# Single-residue variants of a nanobody against a Bartonella protein

The target is an organic solvent tolerance-like N-terminal domain-containing protein from Bartonella.

Target sequence: MIKYLIISASLLLLFTTIQTNAATLVNSDTETQTLIITEGSSRRDVLLKTDQKVDICSKGCFITFPNGDRFAIKAEDNISIIRGRARFQ

Starting nanobody (VHH), numbered sequentially along the chain: QLQLVESGGGLVQAGGSLRLSCTASGSSDSMGWFRQGPGKEREFVAYIFFSNGGIYYADSVKGRFTISRDNAKNTLYLQMNSLKSEDTAVYYCAADNKSPFRKMVWGKGTRVTVSS

Structure prediction before any mutation:
Amino acid sequence: MIKYLIISASLLLLFTTIQTNAATLVNSDTETQTLIITEGSSRRDVLLKTDQKVDICSKGCFITFPNGDRFAIKAEDNISIIRGRARFQ
Amino acid sequence: QLQLVESGGGLVQAGGSLRLSCTASGSSDSMGWFRQGPGKEREFVAYIFFSNGGIYYADSVKGRFTISRDNAKNTLYLQMNSLKSEDTAVYYCAADNKSPFRKMVWGKGTRVTVSS
Repeated sequence: MIKYLIISASLLLLFTTIQTNAATLVNSDTETQTLIITEGSSRRDVLLKTDQKVDICSKGCFITFPNGDRFAIKAEDNISIIRGRARFQ
Repeated sequence: QLQLVESGGGLVQAGGSLRLSCTASGSSDSMGWFRQGPGKEREFVAYIFFSNGGIYYADSVKGRFTISRDNAKNTLYLQMNSLKSEDTAVYYCAADNKSPFRKMVWGKGTRVTVSS
């Protein structure tokens, strides 16, 4: 049973394992936030309005805030931006 | 306050090996290594998350570098094999503290020079 479930998840993508899920980042601040996300060699700017939510970093990544603070992010992390700071759940 | 002290840097010939160490003065949820070459931005090398055991490597070092930790000594290691001139950099230990508002803190760095 378990072997077939694992094979089914790999072959049919019927199960998204928790280990392949991205981290969730939400802006709970009253101001729009601009962040730099670095994953591997890839770098992109992300702009989040209040209550806007994005999924990021399925393989681990780093977020840099405008003040230079940097955070290591792994899959399934839940992060809120509060008063310009990252809060991990 | 969390403090990180790196050691083990030095001059080594291409193809050689070197082992870096980083001792932490307190608890952290994750640790890793970054490096900065001359005139370049600090770049990711290897990172480990303690809660799930996840280990991540930059593509440029995968298969040549190995990150590991001695929990009892609160010490992180980076074994660097098959060194190339492109690996020349100041290597920084990084960790996040145990806090809901955690952010990365950095060591002062240890210099690695790979000569051809």

All structures and changes in binding described here are computed predictions, not laboratory measurements.

## 1. S30I

The starting nanobody is the initial working design, and its S30 only grazes target A72. S30I is expected to weaken the complex greatly. The mutant cannot be placed reliably on the target and is set aside. The site may lack room for a larger, nonpolar side chain.

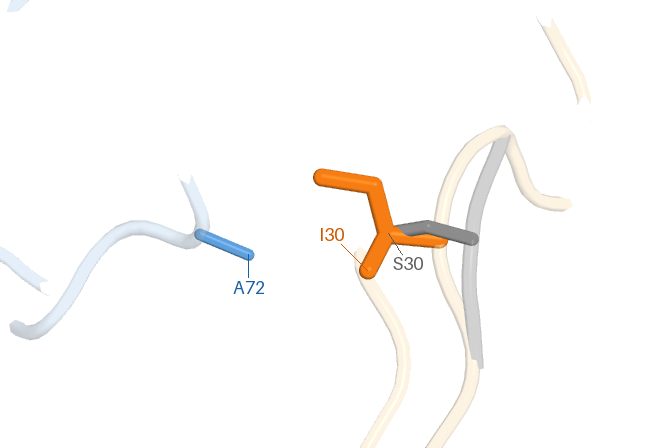
S30I overlaid on the working design's pose, with the old side chain gray, the new one orange and target A72 blue. Here and below, any dashes link polar atoms that lie close in one sampled model; the text counts only contacts that most of the models share.

## 2. F49L

F49L replaces a binder ring that rests against target A72, I73 and K74. The predicted interaction loses much of its strength against the working design. No dependable binding mode emerges, suggesting that leucine cannot cover this stretch as a flat ring does.

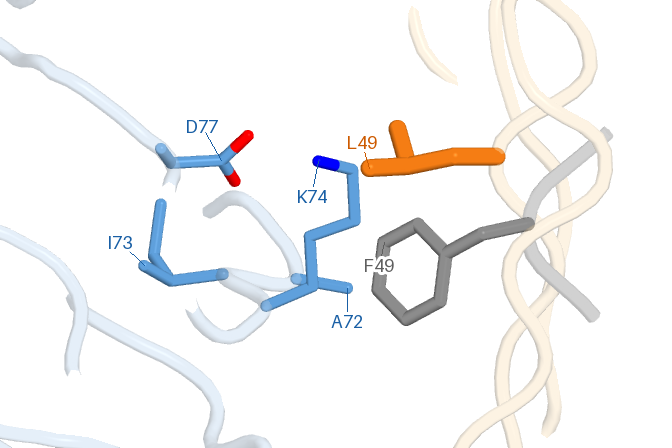
F49L beside target A72, I73, K74 and D77.

## 3. F49A

F49A reduces the same side chain, which lies on target A72 through K74, to a methyl group. Versus the working design, the mutant is predicted to bind far worse. Its placement is uncertain, and removing the ring probably leaves a gap in the packing.

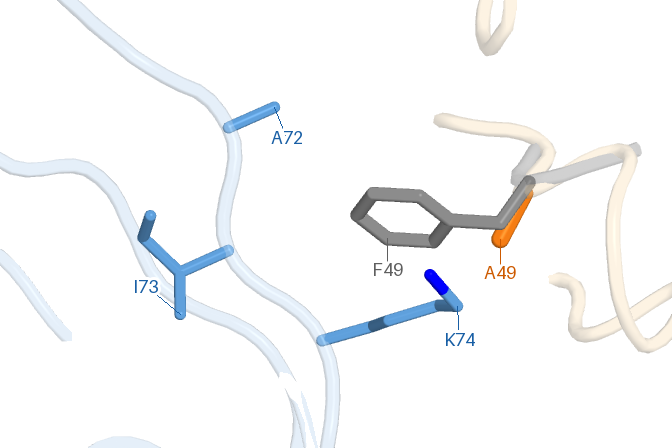
F49A overlaid on the working design's pose, with target A72, I73 and K74.

## 4. R102W

Binder R102 leans on target F88. With R102W in the binder, predicted affinity falls steeply. The model finds no convincing complex, so an aromatic neighbor is apparently not enough to make rigid tryptophan a substitute for flexible, charged arginine.

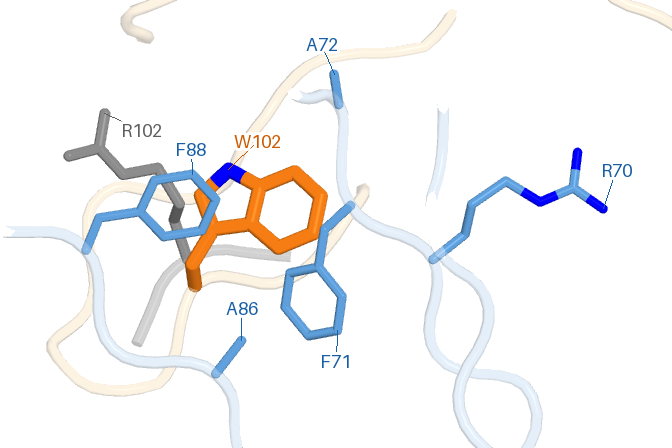
R102W overlaid on the working design's pose, with target R70, F71, A72, A86 and F88.

## 5. S30V

S30V puts a branched side chain where the binder's serine brushes target A72. The swap is expected to weaken the complex. Its contacts cannot be assigned with confidence, but the loss is milder than with isoleucine, perhaps because valine is smaller.

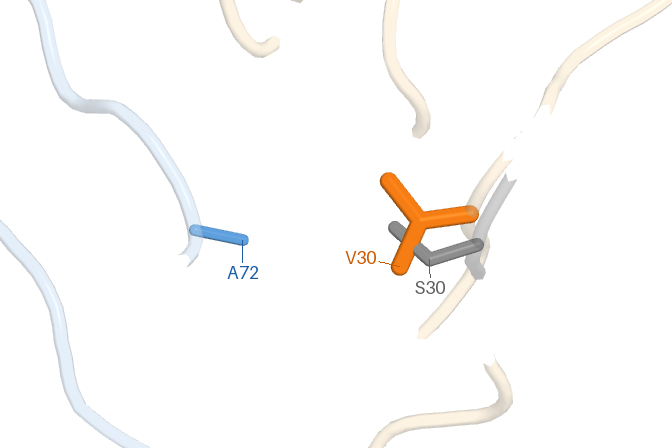
S30V near target A72.

## 6. R102E

R102E reverses the charge of the binder residue lying against target F88. The modelled interaction is far weaker than that of the working design. No trustworthy pose results. Acidic target residues at the site, such as D77, may disfavor glutamate, though the loss of arginine alone could be responsible.

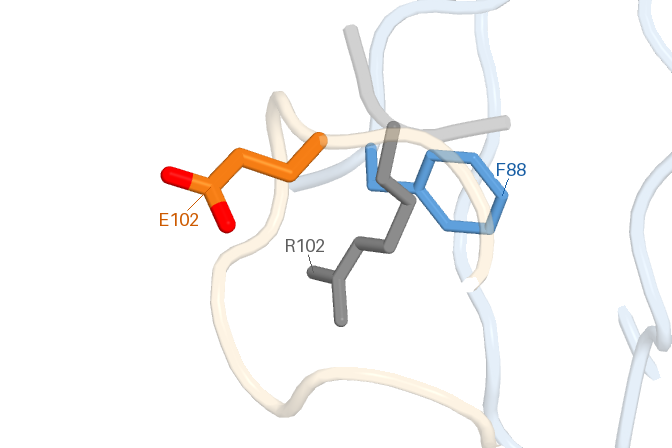
R102E beside target F88.

## 7. Y47L

Y47L removes a binder ring that contacts target F62 and A72. Versus the working design, the mutant is predicted to bind about equally well, and Y47 is retained. L47 still meets F62 but no longer reaches A72, which suggests that F62 is the more important partner here.

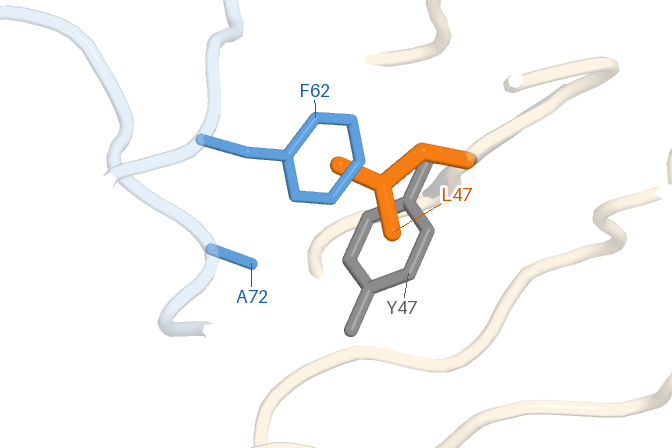
Y47L with target F62 and A72.

## 8. F49M

F49M offers a flexible chain in place of the binder ring on target A72, I73 and K74. Computed affinity drops sharply with this swap. The mutant has no well-defined placement. Together with leucine and alanine, this points to a need for phenylalanine's shape as well as its hydrophobicity.

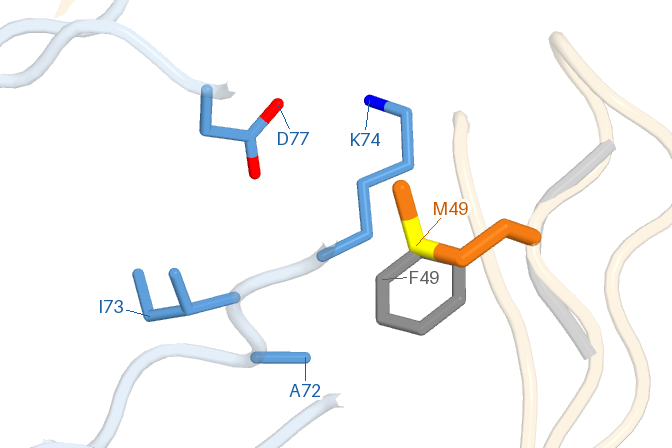
F49M overlaid on the working design's pose, with target A72, I73, K74 and D77.

## 9. S30L

S30L enlarges the binder residue in marginal contact with target A72. The complex is expected to become much weaker, and its geometry is unresolved. Serine's slight contact does not explain why all three nonpolar replacements lose ground; its small size or hydroxyl may support the binder's own loop.

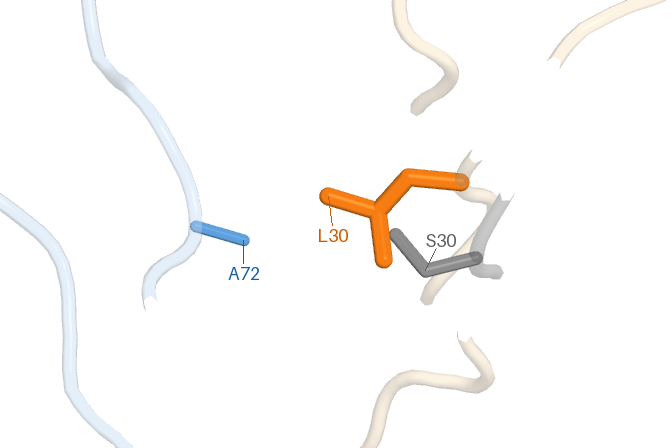
S30L near target A72.

## 10. R102I

R102I places a branched hydrocarbon where the binder's arginine meets target F88. The predicted interaction loses a great deal of strength against the working design. No reliable contacts can be read, but nonpolar character alone seems insufficient at this position.

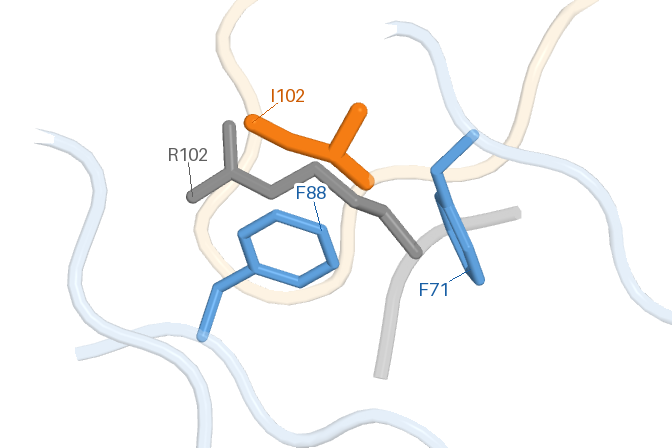
R102I with target F71 and F88.

## 11. Y47W

Y47W widens the binder ring that sits on target F62 and A72. Versus the working design, the mutant is predicted to bind worse. W47 touches the same residues, so the contacts do not explain the loss. Since leucine is tolerated, tryptophan may simply be too bulky.

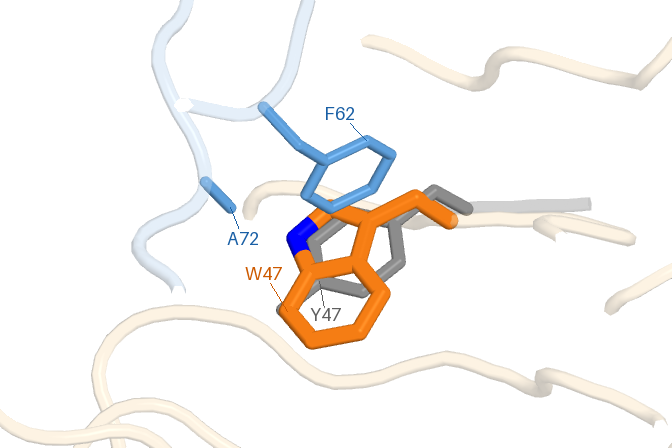
Y47W with target F62 and A72.

## 12. M104T

Binder M104 nestles against target F62, R70 and F71, and its backbone hydrogen-bonds to that of R70. With M104T in place, predicted affinity falls heavily. The model cannot settle on a pose, plausibly because threonine is too short and polar to fill methionine's space.

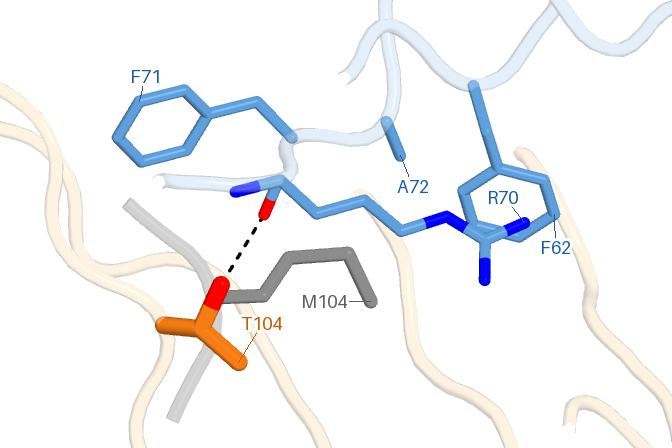
M104T with target F62, R70, F71 and A72.

## 13. R102S

R102S shortens the binder side chain that touches target F88. The swap is expected to weaken the complex severely, and no credible arrangement is found. Aromatic, acidic, aliphatic and small polar replacements all fare poorly, implying that arginine's combination of reach and positive charge matters.

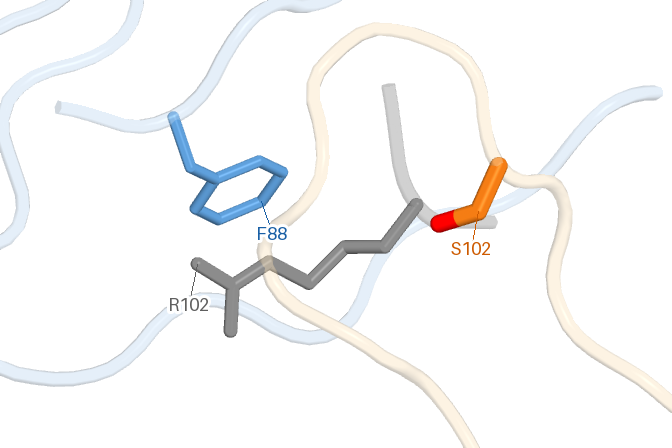
R102S overlaid on the working design's pose, with target F88.

## 14. M104N

M104N introduces an amide where the binder's methionine contacts target F62, R70 and F71. The computed interaction is far weaker than that of the working design, still the starting sequence. The mutant's position is uncertain. As with threonine, a shorter polar group probably suits these aromatic neighbors poorly.

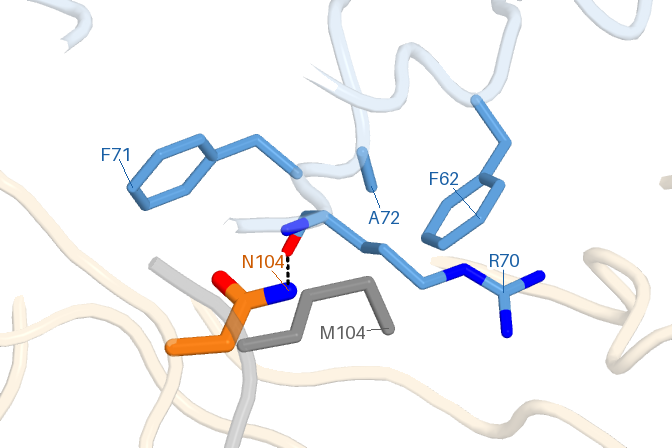
M104N with target F62, R70, F71 and A72.

## 15. Y56M

Binder Y56 lies against K59 in a target loop. Versus the working design, Y56M is predicted to bind better, and it is carried forward. M56 contacts target G60 and F62 instead. Its flexible chain likely joins the nonpolar cluster that the binder forms around F62.

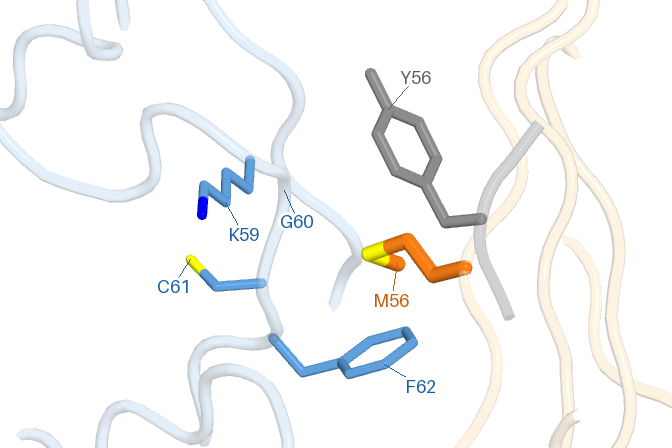
Y56M with target K59, G60, C61 and F62.

## 16. N52G

N52G removes a binder side chain that rests on target K74. When it is added to Y56M, predicted affinity rises, and the double mutant becomes the working design. G52 hardly reaches K74, so added contact does not account for the gain. Glycine may relieve crowding or let the binder loop turn more easily.

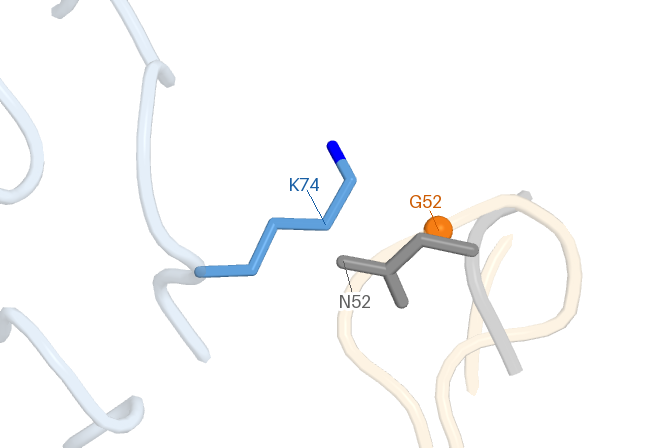
N52G near target K74.

## 17. F101D

In the working design, binder F101 contacts target I82, R85 and R87. F101D is expected to strengthen the complex, and the swap is kept. D101 itself only skims target F71 and F88, but its neighbors change partners. Binder R102 gives up a backbone hydrogen bond to target A86 and gains a salt bridge with D77, while approaching the like charge of K74. Binder K103 comes back into contact with target F71. The benefit probably comes from the loop settling differently once the bulky ring is gone.

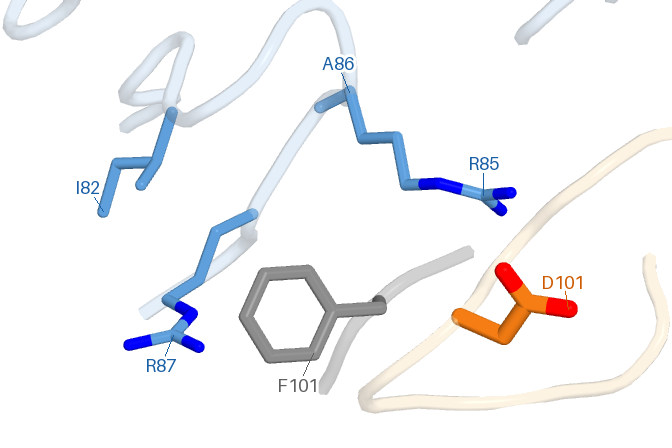
F101D with target I82, R85, A86 and R87.

## The final design and what the target favors

The best design is N52G/Y56M/F101D, which has a confidently modelled interface and is predicted to bind far better than the start.

Final sequence: QLQLVESGGGLVQAGGSLRLSCTASGSSDSMGWFRQGPGKEREFVAYIFFSGGGIMYADSVKGRFTISRDNAKNTLYLQMNSLKSEDTAVYYCAADNKSPDRKMVWGKGTRVTVSS

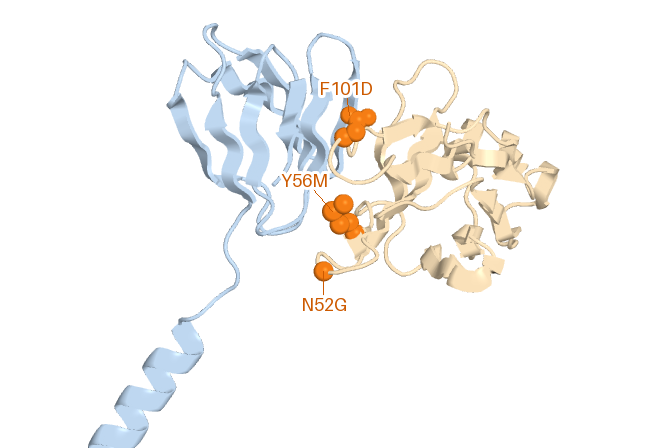
The final complex, with the target pale blue, the binder pale orange and the N52G/Y56M/F101D swaps as orange spheres.

The predictions favor a binder that surrounds target F62 with hydrophobic side chains, here F34, F44, Y47, M56 and M104. Binder position 47 accepts tyrosine or leucine, while 56 does better with methionine than tyrosine. Along the target strand from D69 to I73, the preferred binder residues are phenylalanine at 49 and methionine at 104, whose backbone pairs with target R70. Binder K103 adds contacts with target D69 and F71, although it, like F34 and F44, is not varied.

Arginine is favored at binder position 102, where in the final model it touches target F88, hydrogen-bonds to the A72 backbone and forms a salt bridge with D77. At the binder positions that make little contact, the predictions prefer small or polar residues: serine at 30, glycine at 52 and aspartate at 101. They disfavor branched nonpolar side chains at 30, tryptophan at 47, loss of the ring at 49, replacement of arginine at 102 and short polar residues at 104.